Side-chain replacements in a minibinder against an ASCH domain-containing protein

The starting design is a 66-residue minibinder that sits with its second and third helices and its C-terminal loop against a largely loop-built surface of an ASCH domain-containing protein from Pediococcus ethanolidurans. All structures and outcomes here come from computation, and none is measured in an experiment.

Target sequence: MTVMKAITISEPWASLISFGKKRIETRTWKTSYRGTLYIHAGRHVDKNWLHEQRRLVSPTDIPSSHPGFILARCELIDCCEMTSDFIQKVKQNNFEFQTGVYELGRYAWILRNVQTLAVPVECKGHLRVWNIPAELSKEIEAENDK

Starting design: MSKEMKDVIESLSAVYEVSRLVLEEDYEFLKEELPGKSDKELANLLKRIAEAYHRGEEADVDFSSQ

Predicted structure:
Amino acid sequence: MTVMKAITISEPWASLISFGKKRIETRTWKTSYRGTLYIHAGRHVDKNWLHEQRRLVSPTDIPSSHPGFILARCELIDCCEMTSDFIQKVKQNNFEFQTGVYELGRYAWILRNVQTLAVPVECKGHLRVWNIPAELSKEIEAENDK
Amino acid sequence: MSKEMKDVIESLSAVYEVSRLVLEEDYEFLKEELPGKSDKELANLLKRIAEAYHRGEEADVDFSSQ
């Protein structure tokens, strides 16, 4: 069994990824990791951002919310430093541009094949890319890989 | 973010050779996940995090509810 890796993302952005609405995560730091990446929702929900962006993000974009839970898994296929050309290309997709922070020197994490977990699993969040503990990995498999 | 926390982050950035922007992102994460912590407590956590990562170690921080 390979080690399951996760990243913790605040709400609503974790849920936007989980339900396939957001496909790029933006960070100040990069990773060399590629492969299956679990999406963990932090406990904080940015209600001000949701209010400000209510014309962009409707309640149907996020049918359910589980702060503090592993929500989904996806494939991390690339992690690249943002260039002016990259930012201009993303600007053509307003939803993607408005749901991340696009500035020179930041990093774009390219996510594909998002699979929302049928049974979200509660766990603590961590900084960076972190390893899901083995017992919790077994719980995820038991509940979601039948 | 207060001037005091900015000064702390700049000092940690210099001492442990970690980007100021990365430490600012770490601060915002900790503040969101640990809302009961003061900036003094968060500064101490940031120091432990910066030091651990500088040595190639994982930081020992419990992010569960307070």
């Amino acid at each position: 069994m390979t080690v399951m890796k996760a990243i913790t993302i605040s709400e609503p952005w974790a849920s936007l990824i989980s339900f396939g609405k957001k496909r790029i995560e933006t960070r100040t730091w990069k990773t060399s990791y590629r492969g299956t990446l679990y999406i963990h929702a932090g406990r904080h929900v940015d209600k001000n951002w949701l209010h400000e962006q209510r014309r962009l993000v409707s309640p149907t974009d996020i049918p359910s919310s589980h702060p503090g839970f592993i929500l989904a898994r996806c494939e991390l296929i690339d992690c690249c430093e943002m260039t002016s050309d990259f930012i201009q290309k993303v600007k053509q997709n307003n939803f993607e541009f408005q749901t991340g922070v696009y500035e020179l020197g930041r990093y774009a994490w390219i996510l594909r094949n998002v699979q929302t977990l049928a049974v979200p699993v509660e766990c603590k969040g961590h900084l960076r890319v972190w390893n899901i503990p083995a017992e919790l990995s077994k719980e995820i498999e038991a509940e979601n890989d039948k | 973010m207060s001037k005091e926390m900015k000064d702390v982050i700049e000092s940690l950035s210099a001492v442990y050779e970690v980007s100021r922007l990365v430490l600012e992102e770490d601060y915002e994460f900790l503040k969101e996940e640990l809302p009961g912590k003061s900036d003094k407590e968060l500064a101490n956590l940031l120091k432990r995090i910066a030091e651990a990562y500088h040595r190639g170690e994982e930081a020992d921080v419990d992010f569960s509810s307070q």

Helix 2 of the binder supplies most of the interface. Its Val22 and Glu25 meet target Thr28, Asp26 forms a salt bridge with target Arg128, and Phe29 lies against target Thr8, His126 and Leu127. Further along, Glu32 and Glu33 reach target Ser10 and the Gly42 to His44 loop. From helix 3, Ile49 touches target Leu127 and Tyr53 touches target Arg128, while in the C-terminal loop Phe63 and Ser64 rest on target Leu127 and Lys124, respectively. Each trial alters the best design so far, called the template, and is compared with it.

Trial 1 makes the replacement Y53D, and predicted affinity is higher. On binder helix 3, Tyr53 only leans against target Arg128, whereas Asp53 forms a salt bridge with it, so charge pairing is the likely benefit. Elsewhere, binder Glu25 gains a salt bridge to target Arg106 and binder Leu30 reaches target Leu127. This variant becomes the template.

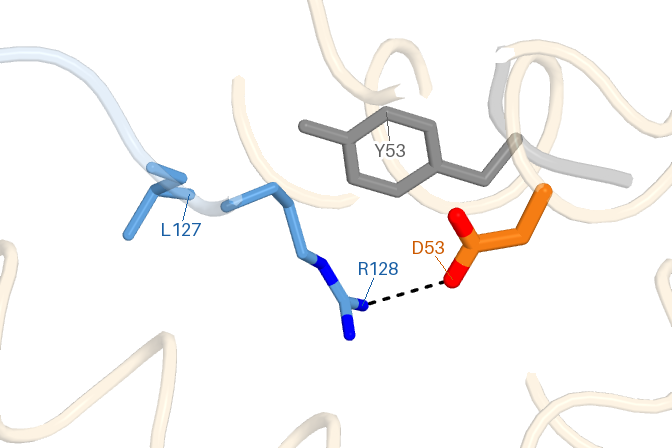
Y53D beside target Leu127 and Arg128, with the old side chain in gray, the new one in orange and target residues in blue. Here and below, any dashes link polar atoms that lie close in one sampled model; some don't hold up in repeat predictions, and the text doesn't count them.

Trial 2 introduces E25D/D62N, which is predicted to bind more weakly. In helix 2, Asp25 still hydrogen bonds to target Thr28, but loses the bonds Glu25 makes to the Thr28 backbone and target Trp29, along with the salt bridge to target Arg106. In the binder loop, Asn62 touches target His126 as Asp62 does, although neighboring contacts with target Lys124 and Gly125 lapse. The shorter reach of Asp25 is a plausible cause, but this trial cannot separate the replacements.

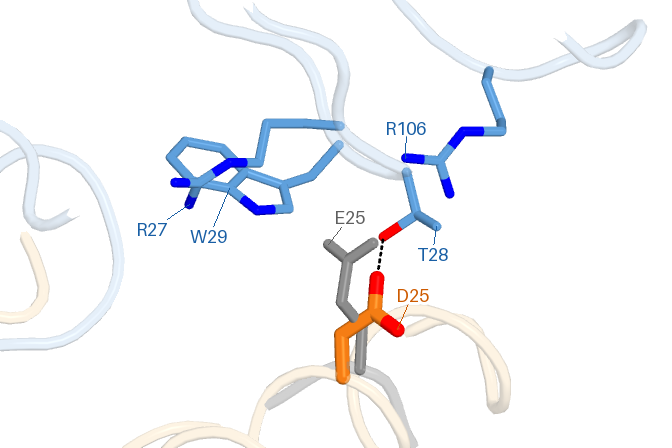
E25D with target Arg27, Thr28, Trp29 and Arg106.

With L23T in trial 3, predicted binding is far weaker. Binder Leu23, in helix 2, has no lasting contact with the target, and the variant cannot be placed reliably, so contacts do not explain the result. A small, β-branched threonine may disturb the helix or the binder's own packing.

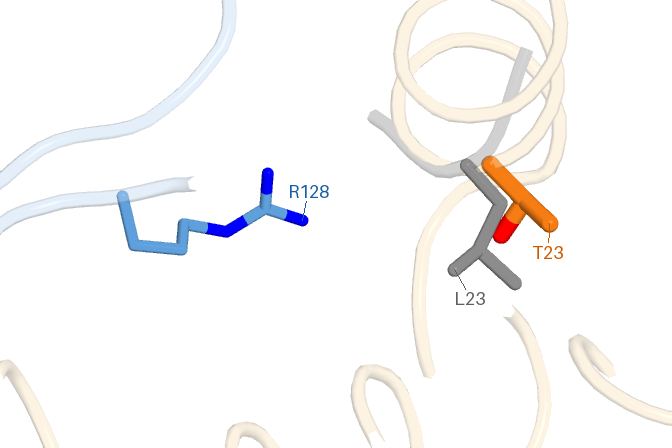
L23T shown with target Arg128.

Trial 4 tests E33K and gives much lower predicted affinity. Glu33 of binder helix 2 lies against target Gly42 and hydrogen bonds to the backbone of target Arg43 and His44. With lysine, no dependable binding arrangement emerges. A carboxylate can accept hydrogen bonds from backbone amides and lysine cannot, which probably removes an anchor on this loop.

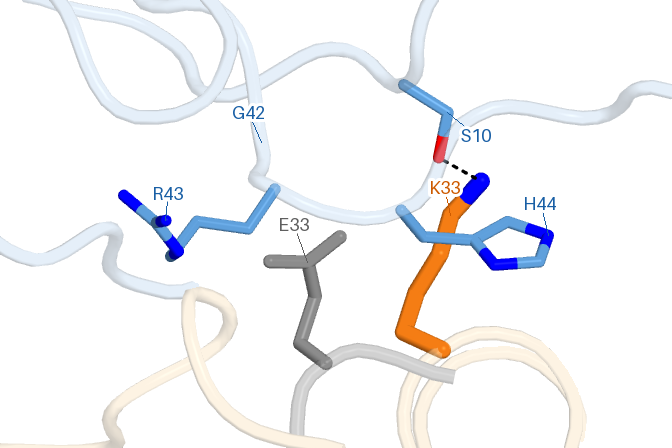
E33K near target Ser10, Gly42, Arg43 and His44.

In trial 5, E32K/S64D is predicted to bind more tightly. Lys32 in helix 2 rests against target His44, just as Glu32 does. In the binder loop, the simple contact between Ser64 and target Lys124 gives way to a salt bridge from Asp64. The new charge pair is a possible explanation, though neither replacement is tested alone. Both join Y53D in the template.

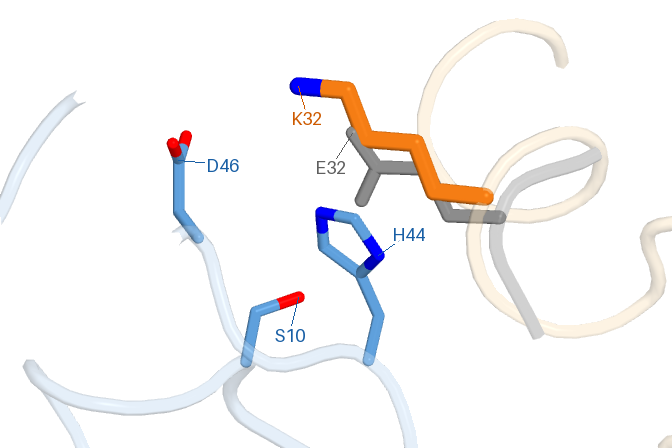
E32K with target Ser10, His44 and Asp46.

Trial 6 combines E33K/E58S, and predicted binding is much weaker. In the template, binder Glu33 holds the backbone of target Arg43 and His44, and Glu58 in the binder loop pairs with target Lys5. The variant has no reliable position on the target. Given trial 4, E33K could account for the whole loss, leaving the effect of E58S unknown.

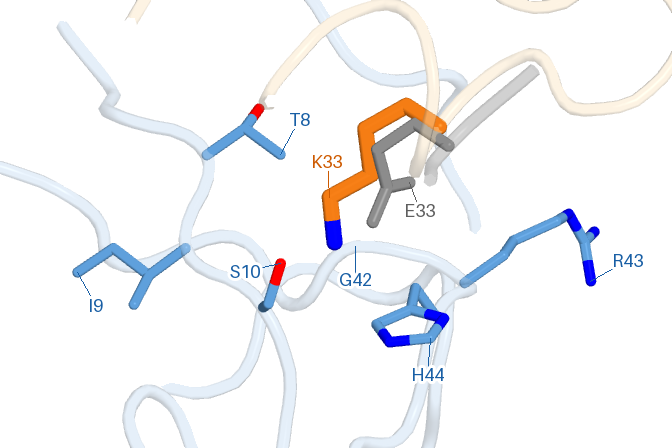
E33K, with the variant overlaid on the template's pose, beside target Ser10, Gly42, Arg43 and His44.

For L30E/D60P in trial 7, predicted affinity is far lower. Leu30 of helix 2 makes a hydrophobic contact with target Leu127, while Asp60 in the binder loop only grazes target His126 and Asn131. The modelled complex is too uncertain to assign new contacts. A charge beside the target leucine could be costly, as could a proline that restricts the loop, and their shares cannot be told apart.

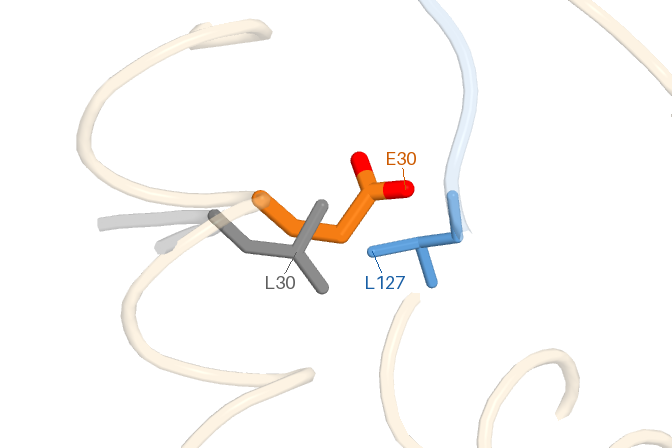
L30E beside target Leu127.

Trial 8 brings in I49Y, and predicted binding is stronger. Ile49 of helix 3 touches target Leu127 and Arg128. Tyr49 instead lies along target His126 and Leu127 and hydrogen bonds to the Leu127 backbone. Tyrosine appears to suit this loop by offering both a nonpolar ring and a hydroxyl for the exposed main chain. Binder Glu58 also gains a hydrogen bond to target Asn131. The template now carries E32K/I49Y/Y53D/S64D.

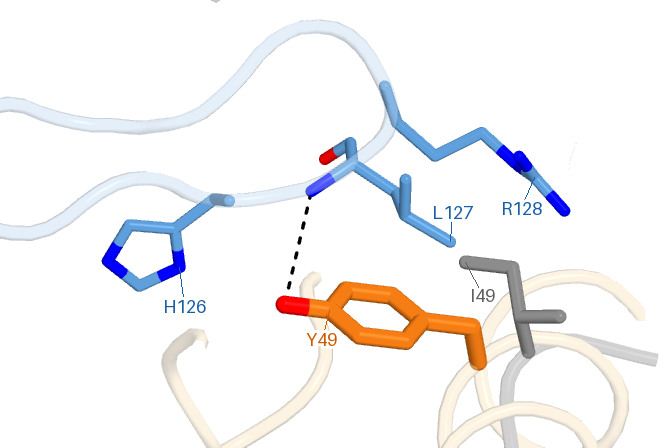
I49Y with target His126, Leu127 and Arg128.

The reversion D53Y, in trial 9, lowers predicted affinity. Binder Tyr53 stays against target Arg128 and adds a hydrogen bond to the backbone of target Leu127, but the salt bridge is gone. Together with trial 1, this suggests that a negative charge facing the arginine is worth more here than an aromatic ring. Asp53 stays.

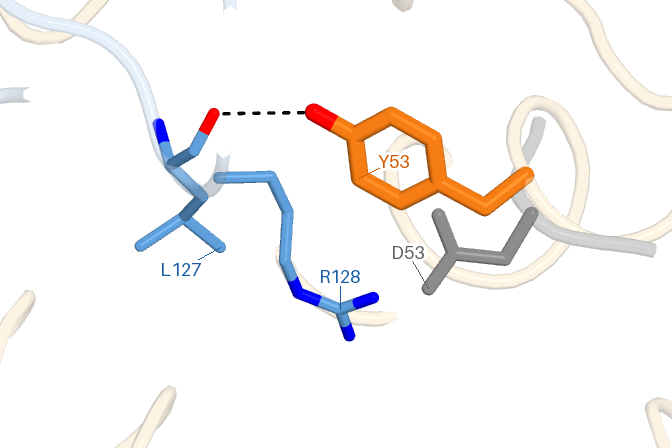
D53Y beside target Leu127 and Arg128.

Trial 10 makes D62N alone and leaves predicted affinity essentially unchanged. Either side chain at this binder loop position touches target Lys124 and His126, so the charge seems dispensable. This points to E25D as the cause of the loss in trial 2, although the template has changed since. Asp62 is retained.

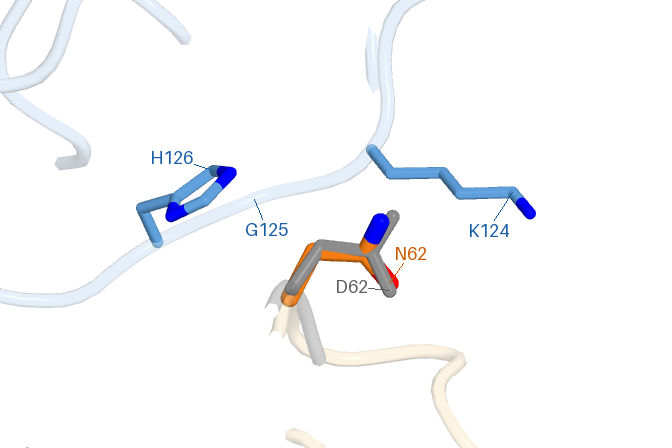
D62N with target Lys124, Gly125 and His126.

In trial 11, F63T is predicted to bind far more weakly. Phe63 in the binder loop spans target Thr8, Gly125, His126 and Leu127, and forms a main-chain hydrogen bond with Gly125. Thr63 keeps that bond and adds a side-chain bond to the same glycine, but no longer reaches Thr8 or Leu127. The extra polar contact apparently cannot make up for the nonpolar surface of a large ring.

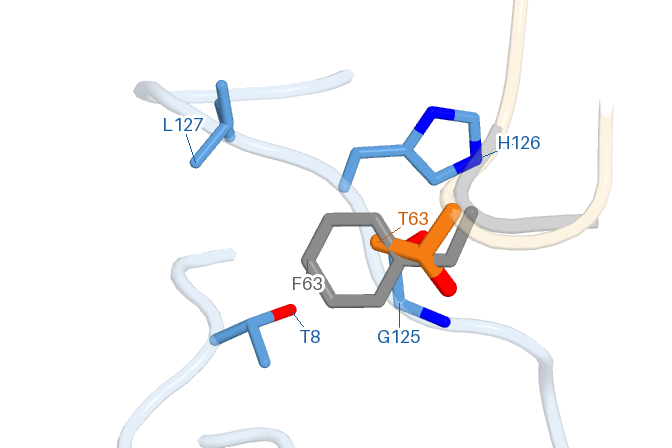
F63T among target Thr8, Gly125, His126 and Leu127.

Trial 12 tests E33N, for which predicted binding is weaker. Binder Asn33 preserves the hydrogen bonds to the backbone of target Arg43 and His44 and adds one to target Ser10. It loses contact with target Gly42, however, and binder Asp64 loses its salt bridge to target Lys124. An amide can still accept hydrogen bonds, which may be why the loss is milder than with lysine, but the length or charge of glutamate seems to matter too.

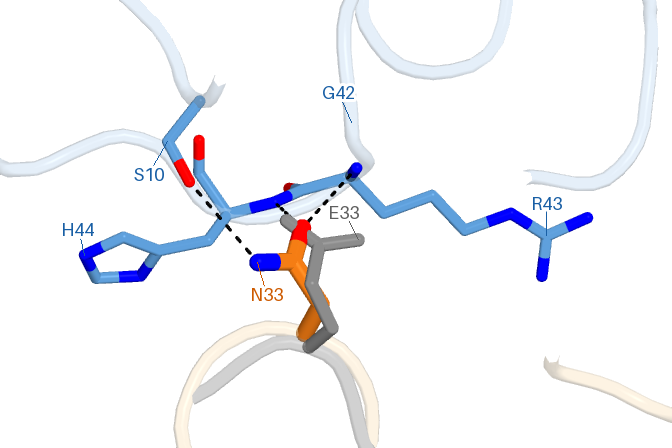
E33N near target Ser10, Gly42, Arg43 and His44.

With E25K in trial 13, predicted affinity is lower. Binder Glu25 hydrogen bonds to target Thr28 and pairs with target Arg106, whereas Lys25 merely brushes Thr28. Nearby, binder Val22 loses touch with target Trp29. As with Asp25, the salt bridge disappears, suggesting that this site calls for both a negative charge and enough length to deliver it.

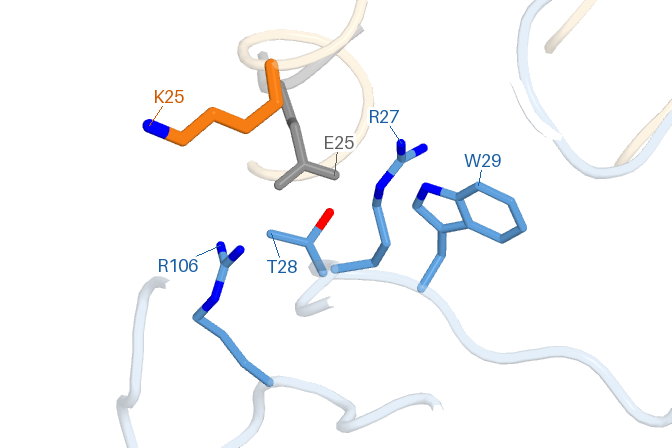
E25K with target Arg27, Thr28, Trp29 and Arg106.

Trial 14 introduces Y49W, and predicted binding is far weaker. Binder Trp49 lies against target Leu127 and Arg128, giving up the tyrosine's contact with target His126 and its hydrogen bond to the Leu127 backbone. One helical turn away, binder Asp53 loses its salt bridge to Arg128. The bulkier indole probably crowds that pair, so aromatic character alone does not seem sufficient.

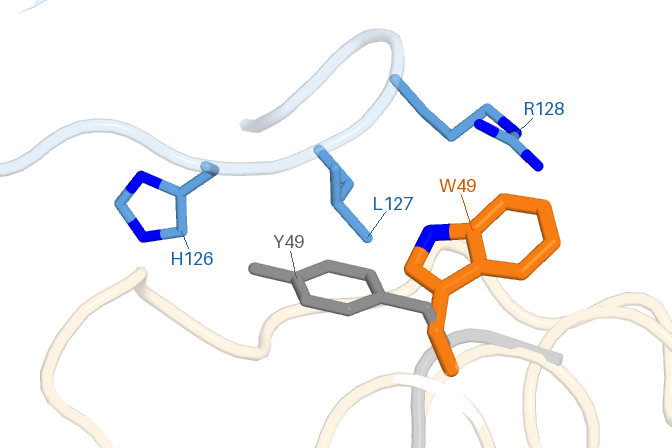
Y49W beside target His126, Leu127 and Arg128.

D26E, in trial 15, yields much lower predicted affinity. Asp26 of binder helix 2 touches target Leu127 and forms a salt bridge with target Arg128. Glu26 does neither and hydrogen bonds to target Trp29 instead. Binder Tyr49 also loses its bond to the Leu127 backbone, which now bonds to binder Val61. Because the charge is unchanged, the extra methylene likely puts the carboxylate out of register with the arginine.

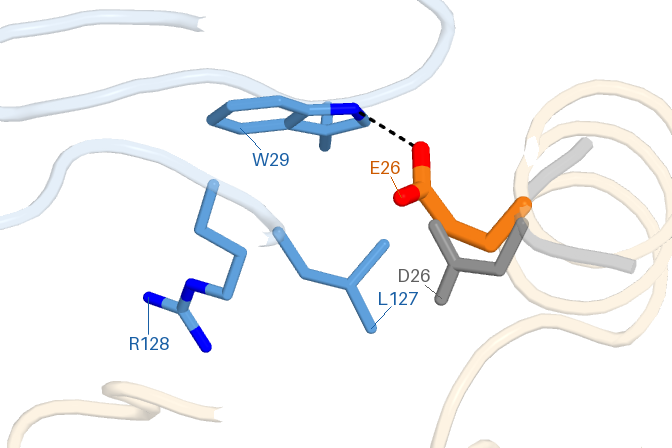
D26E with target Trp29, Leu127 and Arg128.

Trial 16 makes F63Y, and predicted binding is about the same. Binder Tyr63 keeps the main-chain bond to target Gly125 and still covers target Gly125 to Leu127, though it no longer touches target Thr8. Binder Asp64 switches its salt bridge from target Lys124 to target Arg43. Set beside F63T, this suggests that a ring reaching Leu127 matters more than the Thr8 contact. The template keeps Phe63.

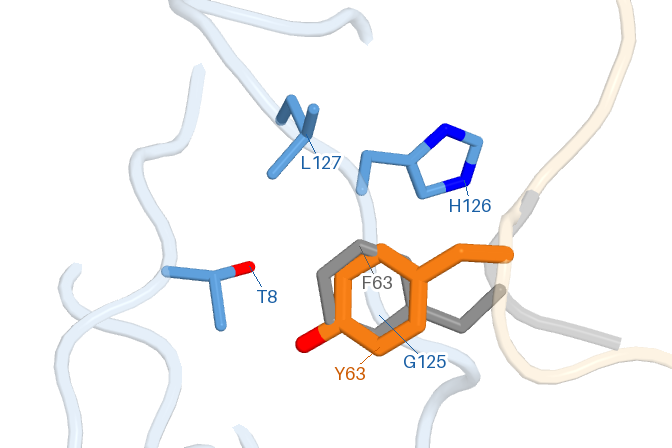
F63Y among target Thr8, Gly125, His126 and Leu127.

The best design overall is the one from trial 8, carrying E32K/I49Y/Y53D/S64D. It is predicted to bind far more tightly than the starting design, and its interface is modelled with confidence.

Final design: MSKEMKDVIESLSAVYEVSRLVLEEDYEFLKKELPGKSDKELANLLKRYAEADHRGEEADVDFDSQ

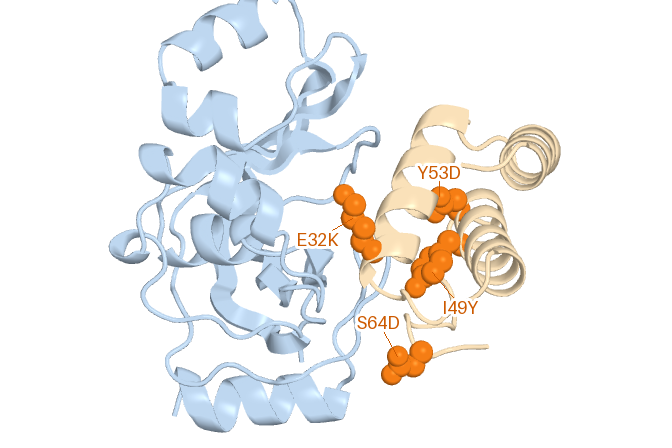
The whole final complex, with the target in pale blue, the binder in pale orange and side chains that differ from the start as orange spheres.

The predictions favor a binder that surrounds target Leu127 with nonpolar side chains and meets the neighboring basic residues with acids. Binder Phe29, Leu30, Tyr49 and Phe63 gather around that leucine. Position 49 does best with tyrosine, which also bonds to the target backbone, and position 63 accepts phenylalanine or tyrosine. Binder Asp26 and Asp53 pair with target Arg128, Glu25 reaches target Thr28 and Arg106, and Glu33 holds the backbone of target Arg43 and His44. Binder Asp64, facing target Lys124, is favored in combination with Lys32, while position 62 tolerates aspartate or asparagine.

The predictions disfavor lysine at binder positions 25 and 33, asparagine at 33, tyrosine at 53, tryptophan at 49, threonine at 63 and the L30E/D60P pair. They also favor keeping Leu23, despite its lack of a lasting target contact. The length of an acid appears to matter along with its charge, with glutamate preferred at 25 and aspartate at 26.